Q: The target is a bacterial KARI N-terminal Rossmann domain-containing protein, possibly just one domain of it: MESSSSSLQVPEYLLGKRVAILGYSRAGQEYAKLLREKEISVVIGLRPVDDSWAKAEDDGFTVKTLWEAVESASIIQVW

The starting binder is an antibody Fv: VH: QVQLQQSDAELVKPGASVKISCKASGYSFEGRGMHWVKQKPEQGLEWIGYIVTLIDMIKYNEKFKGKATLTADKSSSTAYMQLNSLTSEDSAVYFCKMKGPEYWGQGTTLTVSS VL: DIVMTQSQKFMSTSLGNRVSVTCKASQNIENAVAWFQQKPGQSPKTLIYSASYRHSGVPDRFTGSGSGTDFTLTINNVQSEDLAEYFCQQELRSPFTFGGGTKLEIK

A model of the two together, with the target as the first chain:
């Protein structure tokens, strides 16, 4: 159970950039929270009908539609 | 270090088509937008469109719909822009630019000569 | 469309001086602005991204500031190699528009 944070690294080149995370899987949630902890700007990209939309907002993330998240981002990742 | 290498200058006749390539090395291609930009000395820089291969997303500036077609080959890390029905107004330098790492290709000069 | 305005088309200065190039967005673009340097016959080179972050290899004398609609590129201790045109671009949403450019001349 220990490996999530130790196996996920935040590259220094992400400083000042916006990362779009498409989906809000458990791995995506952990990475998004790690990025936020490192003060990297994160947007969560989801479909409006996705059950996880509310959870992502409750967790304090900006949530946008998939194409809105991609367009505003420097780096796009799927989790 | 990111490098974007574009194809060589083109001299073409009106009505022809041309396909400009942009090969990326030194950085992940898939999760970044590859953008295309047109530059004419008196008209400045114009954004043409982008392609994001990770999710097969392509978007065009409305001004260039029908003029430009963006494609990419993930296996060779190469993006392409095809310009159709060329006129003298299409004579310009065309750049690729990878958003994210924020690097520019060296430019491809297109001359459309009657 | 978001319009990016660089009201200063031309600027002239002397070596060692400080100059500021301005860029105004027609609507709030947060910090989503980049600054580019283009020397004659060359491709643009990224100086600043996200309003204030210096791109790799860019000297400390280049700084970016501002947020929302008003942005500034400041060049301290101007050097002869800074002879170039400087462009801003908004990177928030398409179409990703550019400013008209500011040409810097070194006396």
């Amino acid at each position: 159970m220990e490996s999530s944070s130790s196996s996920l690294q935040v590259p220094e080149y992400l400083l000042g950039k916006r990362v779009a995370i498409l989906g809000y899987s458990r791995a995506g949630q952990e990475y998004a929270k790690l990025l936020r902890e490192k003060e990297i700007s994160v947007v969560i990209g989801l479909r409006p009908v996705d059950d996880s939309w509310a959870k992502a907002e409750d967790d304090g993330f900006t949530v946008k539609t998939l194409w809105e998240a991609v367009e505003s981002a420097s780096i796009i990742q799927v989790w | 270090q990111v490098q974007l290498q574009q194809s060589d200058a083109e001299l073409v006749k009106p009505g022809a088509s041309v396909k400009i390539s942009c090969k990326a090395s030194g950085y992940s291609f898939e999760g970044r937008g590859m953008h295309w930009v047109k530059q004419k000395p008196e008209q400045g820089l114009e954004w043409i469109g982008y392609i994001v291969t990770l999710i097969d997303m392509i978007k065009y500036n409305e001004k260039f719909k029908g003029k430009a077609t963006l494609t990419a080959d993930k296996s060779s890390s190469t993006a392409y822009m095809q310009l159709n029905s060329l006129t003298s107004e299409d004579s310009a330098v065309y750049f690729c630019k990878m958003k994210g790492p924020e690097y520019w290709g060296q430019g491809t000069t297109l001359t459309v000569s009657s | 469309d978001i319009v990016m305005t660089q009201s200063q088309k031309f600027m002239s200065t002397s070596l060692g001086n400080r100059v500021s190039v301005t860029c105004k967005a027609s609507q709030n673009i947060e910090n989503a602005v980049a600054w580019f340097q283009q020397k004659p016959g060359q491709s643009p080179k990224t100086l600043i991204y996200s309003a204030s972050y210096r791109h790799s290899g860019v000297p400390d004398r280049f700084t970016g500031s501002g947020s929302g609609t008003d942005f500034t590129l400041t060049i301290n201790n101007v050097q002869s190699e800074d002879l170039a045109e400087y462009f801003c671009q908004q990177e928030l949403r398409s179409p990703f528009t550019f400013g008209g450019g500011t040409k810097l001349e070194i006396k």

Where do they meet?

A: The site includes helical residues Trp67, Val70 and Glu71 to Ser72, a strand through Ile75 and Ile76, and the Leu15 to Lys17 loop with neighboring Arg18. Heavy-chain loops cover the hydrophobic residues, the light chain lies along the loop, and both surround Glu71. Antibody residues carry H: or L:, target residues have no prefix, and numbering is sequential along each chain. All structures and binding outcomes here are computed, not measured.

Q: What happens with H:p.Tyr27Ser + L:p.Tyr49Met?

A: Predicted binding is much weaker than for the starting design, our baseline. Framework residue L:Tyr49 hydrogen-bonds to the Leu15 backbone and rests against Gly16 and Lys17; methionine, lacking the hydroxyl, keeps only Lys17. H:Ser27 also loses tyrosine's faint contact with Tyr13 and Ile75. Either change could be responsible.

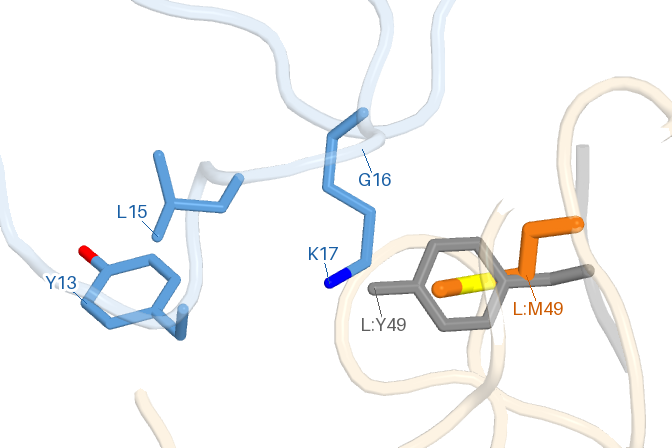
L:p.Tyr49Met beside Leu15, Gly16 and Lys17, with the old side chain gray, the new one orange and target residues blue. Dashes in these pictures mark polar contacts in a single prediction; a bond that most other predictions lack is treated as absent in the text.

Q: And H:p.Gly100Gln?

A: Computed binding goes down sharply. This CDR-H3 glycine hydrogen-bonds to Lys17 through its backbone. Glutamine also bonds to Lys17 and reaches Tyr13 and Ile75, but H:Gly31 and H:Leu54 let go of Ile76, and H:Lys99 loses its bond to the Glu71 backbone. The added bulk may displace neighboring loops.

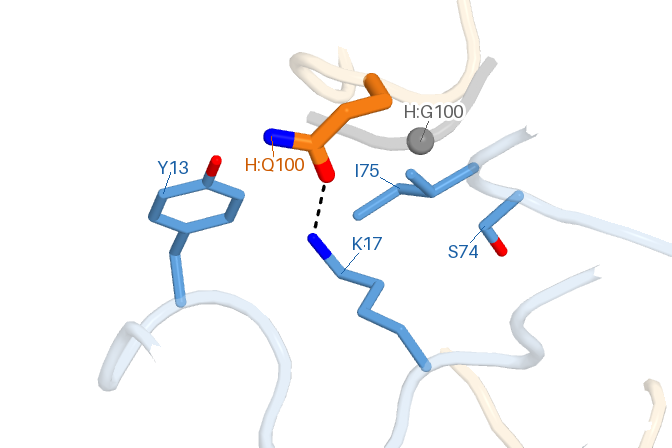
H:p.Gly100Gln with Tyr13, Lys17, Ser74 and Ile75.

Q: How does H:p.Val52Leu + H:p.Lys99Asn + L:p.Leu92Ile fare?

A: It is predicted to bind more weakly. The shorter H:Asn99 lies against Ser74 instead of bonding to the Glu71 backbone. H:Leu52 presses closer to Val70 and Ile76, but H:Gly31 and H:Leu54 lose Ile76, suggesting crowding. L:Ile92, like leucine, only grazes the target. The effects cannot be separated.

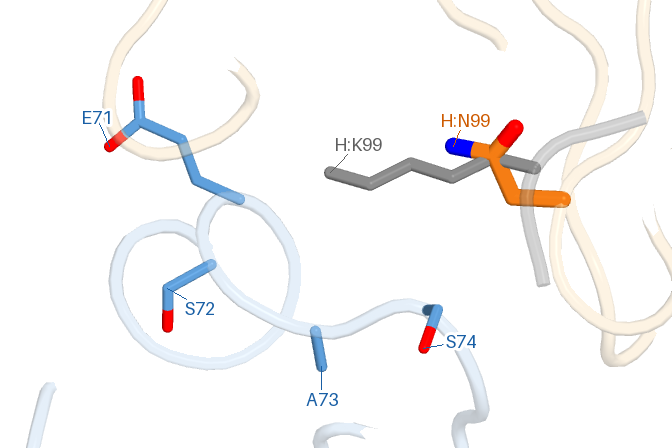
H:p.Lys99Asn with Glu71, Ser72, Ala73 and Ser74.

Q: What about H:p.Ile55Val?

A: Predicted binding is stronger, and this variant becomes the baseline. In CDR-H2, isoleucine sits against Leu22 and Val70, whereas valine only brushes them and Val78. Lighter contact does not explain the gain, though a smaller hydrophobic side chain might let the loop settle more easily.

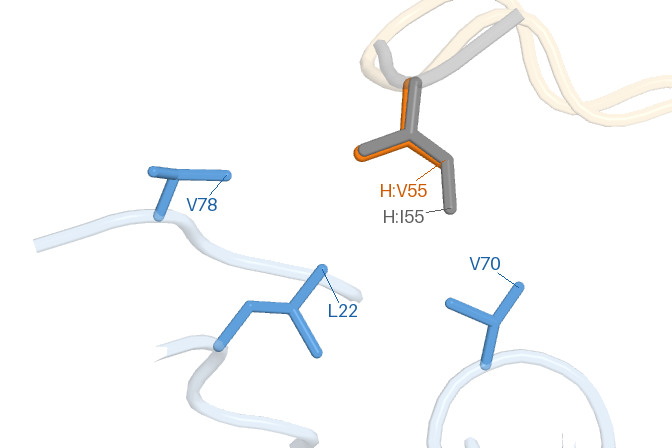
H:p.Ile55Val with Leu22, Val70 and Val78.

Q: What does H:p.Tyr27Lys + H:p.Leu54Phe do?

A: It is expected to reduce affinity greatly. In the baseline, H:Tyr27 grazes Tyr13 and H:Leu54 makes hydrophobic contact with Ile76 and Val78. The variant cannot be placed reliably on the target, so its contacts are unknown and neither change can be singled out.

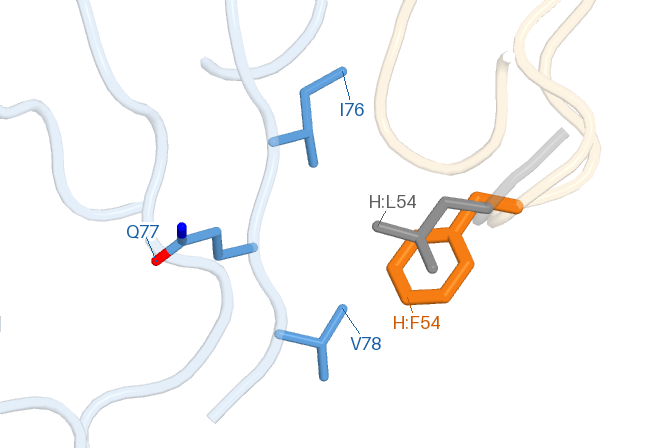
H:p.Leu54Phe with Ile76, Gln77 and Val78.

Q: And L:p.Leu92Met?

A: Computed binding goes down. This CDR-L3 leucine lightly touches Arg18, Lys64, Glu71 and Ser72; methionine retains just Glu71 and Ser72. Leucine's shape may suit this edge better, though such faint contacts are thin evidence.

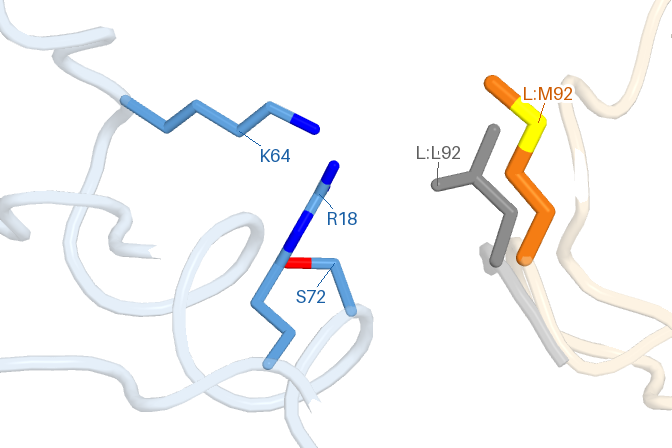
L:p.Leu92Met with Arg18, Lys64 and Ser72.

Q: How about H:p.Gly100Leu?

A: The variant is predicted to bind far more weakly. Leucine nestles among Tyr13, Leu14, Lys17, Ser74 and Ile75, but glycine's backbone bond to Lys17 passes to H:Lys99, which loses the Glu71 backbone. H:Tyr50 shifts its bond from the side chain of Glu71 to the backbone. The extra packing seems to disturb the polar network.

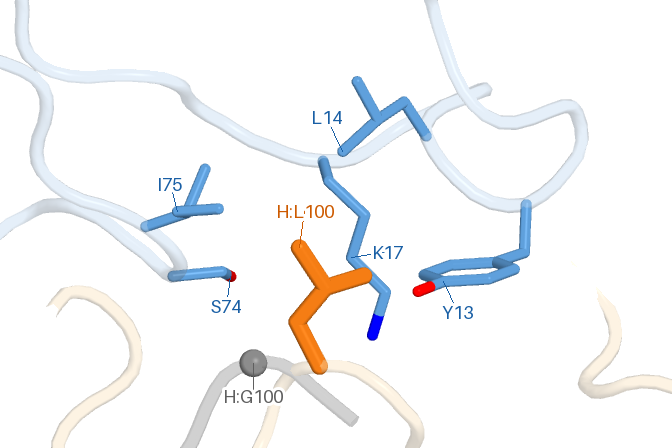
H:p.Gly100Leu with Tyr13, Leu14, Lys17, Ser74 and Ile75.

Q: What about H:p.Gly100Ser?

A: Predicted binding is much weaker. Serine contacts Tyr13 and Ser74, the Lys17 bond again moves to H:Lys99, and both H:Tyr50 and H:Lys99 lose their bonds to Glu71. Since even a small side chain does this, the loop probably needs glycine's compactness or backbone freedom.

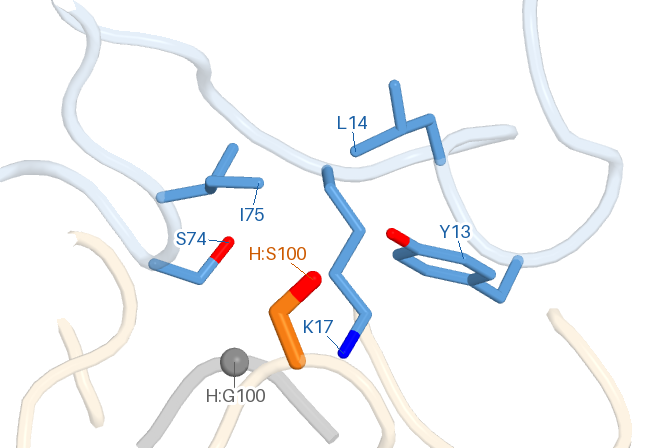
H:p.Gly100Ser with Tyr13, Leu14, Lys17, Ser74 and Ile75.

Q: What comes of H:p.Ile58Lys + H:p.Lys99Gly?

A: Computed binding falls steeply, and no dependable arrangement of the complex emerges. H:Ile58 only skims Trp67 in the baseline, while H:Lys99 bonds to the Glu71 backbone. Removing that lysine is a plausible cause, but the new charge at H:58 may also matter.

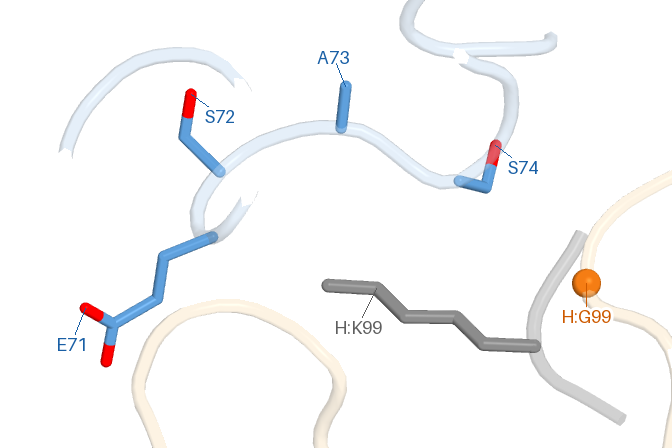
H:p.Lys99Gly with Glu71, Ser72, Ala73 and Ser74.

Q: And H:p.Gly31Pro + H:p.Gly100Leu?

A: The pair is expected to reduce affinity substantially. H:Pro31 preserves the backbone bond to Ile76 and adds contact with Ile75. H:Leu100 packs as before, and H:Glu102 gains a salt bridge to Lys17, but H:Tyr50, H:Lys99 and L:Ser94 each lose a bond to Glu71. Proline does not rescue the leucine change.

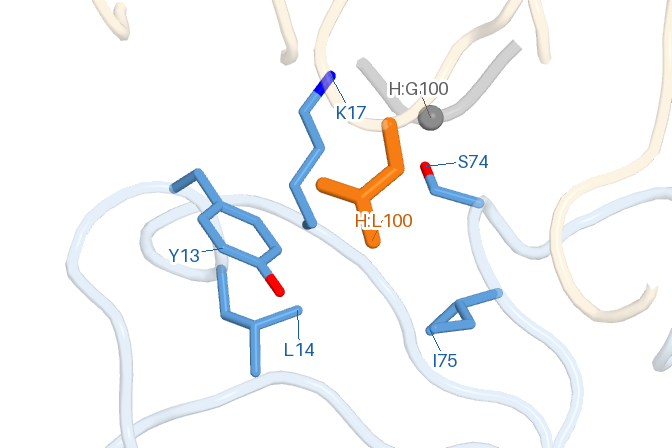
H:p.Gly100Leu, from the paired variant, with Tyr13, Leu14, Lys17, Ser74 and Ile75.

Q: What happens with L:p.Glu30Tyr?

A: It is predicted to bind much more weakly. The CDR-L1 glutamate forms a salt bridge with Arg18, whereas neutral tyrosine finds no lasting partner. Bonds from H:Tyr50 and H:Lys99 to Glu71, and from H:Gly100 to Lys17, also vanish, so the charge pair may help position the whole Fv.

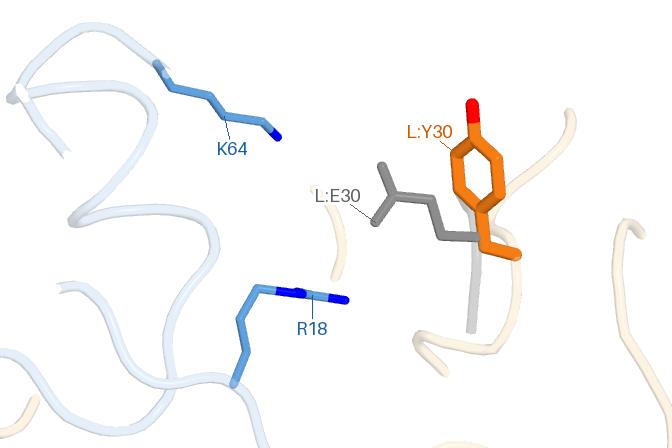
L:p.Glu30Tyr with Arg18 and Lys64.

Q: How does H:p.Tyr50Val + H:p.Leu54Tyr + L:p.Tyr53Phe compare?

A: Predicted binding is weaker. H:Val50 cannot reproduce tyrosine's hydrogen bond to Glu71 and merely brushes Trp67; H:Lys99 and H:Gly100 lose their bonds too. H:Tyr54 keeps Ile76 and Val78 and adds Gln77, while L:Phe53 still covers Leu15 and Gly16. That makes H:50 the likeliest cause, though it is not isolated.

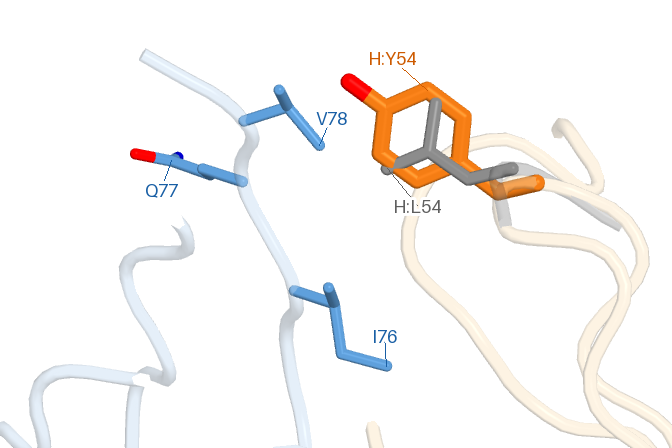
H:p.Leu54Tyr with Ile76, Gln77 and Val78.

Q: What about H:p.Glu30Thr + L:p.Val33Leu?

A: Computed binding goes up, and both changes join H:Val55 in the baseline. Neither position, in CDR-H1 and CDR-L1 respectively, holds steady contact with the target before or after. H:Met57 gains contact with Leu66, but the benefit is largely unexplained and may come indirectly through loop shape.

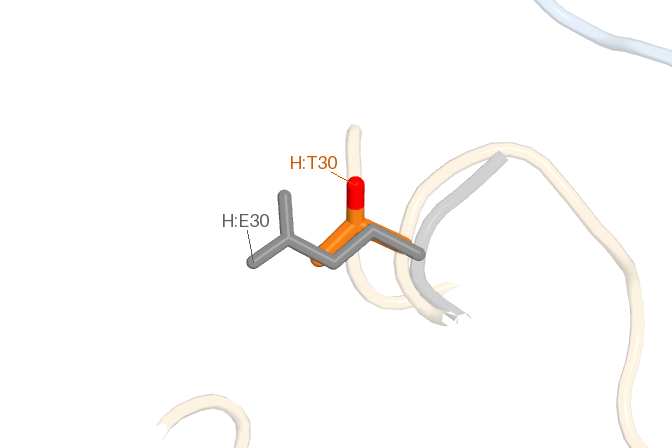
H:p.Glu30Thr, with no target residue near enough to draw.

Q: And H:p.Gly100Arg + L:p.Leu92Lys + L:p.Ser94Asp?

A: Predicted binding is far weaker, and the variant's placement is too uncertain to assign contacts. It replaces the glycine that bonds to Lys17, puts a positive charge where leucine brushes Arg18 and Lys64, and swaps a serine that bonds to Glu71 for an acid. Crowding and charge repulsion could both contribute.

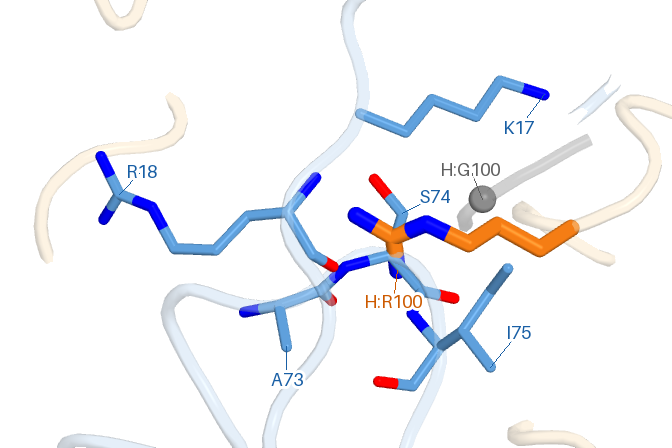
H:p.Gly100Arg laid onto the earlier design's pose, with Lys17, Arg18, Ala73, Ser74 and Ile75.

Q: What does H:p.Arg32His + H:p.Gly33Ala + L:p.Ala32Leu do?

A: It is expected to enhance affinity, and all three changes are kept. H:His32 retains arginine's contact with Ile75 and adds a hydrogen bond to the Ser74 backbone. Where the old residues had no steady contact, H:Ala33 grazes Ile76 and L:Leu32 rests on Ser72. H:Val52 closes onto Ile76, although H:Met57 loses Leu66. The changes seem to fill gaps without disturbing the Glu71 bonds, but none can be credited alone.

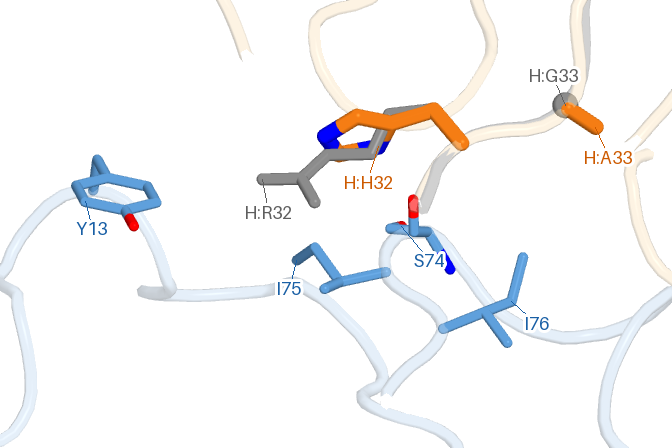
H:p.Arg32His + H:p.Gly33Ala with Tyr13, Ser74, Ile75 and Ile76.

Q: Which design is best overall?

A: That last variant, which is predicted to bind much more tightly than the start and has a confidently modelled interface. It carries H:p.Glu30Thr + H:p.Arg32His + H:p.Gly33Ala + H:p.Ile55Val + L:p.Ala32Leu + L:p.Val33Leu.

Its sequence is: VH: QVQLQQSDAELVKPGASVKISCKASGYSFTGHAMHWVKQKPEQGLEWIGYIVTLVDMIKYNEKFKGKATLTADKSSSTAYMQLNSLTSEDSAVYFCKMKGPEYWGQGTTLTVSS VL: DIVMTQSQKFMSTSLGNRVSVTCKASQNIENLLAWFQQKPGQSPKTLIYSASYRHSGVPDRFTGSGSGTDFTLTINNVQSEDLAEYFCQQELRSPFTFGGGTKLEIK

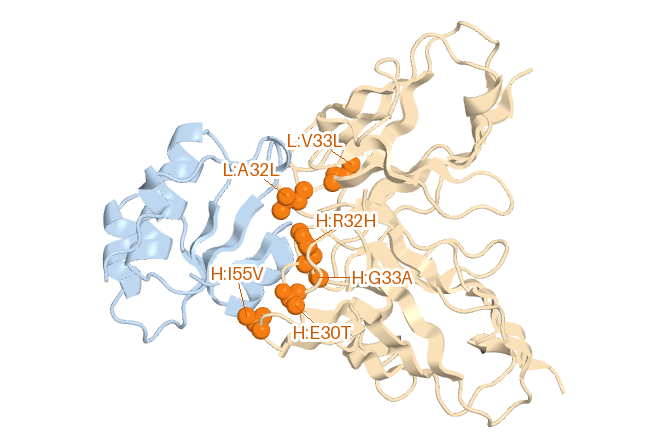
The whole final complex, target pale blue and binder pale orange, with side chains that differ from the start as orange spheres.

Q: What does this target want from a binder?

A: The predictions favor surrounding Glu71 with hydrogen-bond donors at H:Tyr50, H:Lys99 and L:Ser94, a positive charge at H:Lys59 and a ring at L:Phe96. Arg18 wants an acidic partner at L:30. The Leu15 to Lys17 loop suits glycine at H:100, the hydroxyls of L:Tyr49 and L:Ser50, and an aromatic at L:53.

Along Ser74 to Ile76, they favor the backbone bond from H:31, with histidine and alanine following it. The hydrophobic patch of Leu22, Trp67, Val70, Ile76 and Val78 suits modest nonpolar side chains at H:52, H:54, H:55 and H:57, with valine preferred to isoleucine at H:55. Leucines at L:32 and L:92 suit the Ser72 edge.

They argue against replacing H:Gly100, removing the charge at L:30 and, less directly, shortening H:Tyr50 or H:Lys99. Extra packing is not predicted to pay when it costs the bonds around Glu71.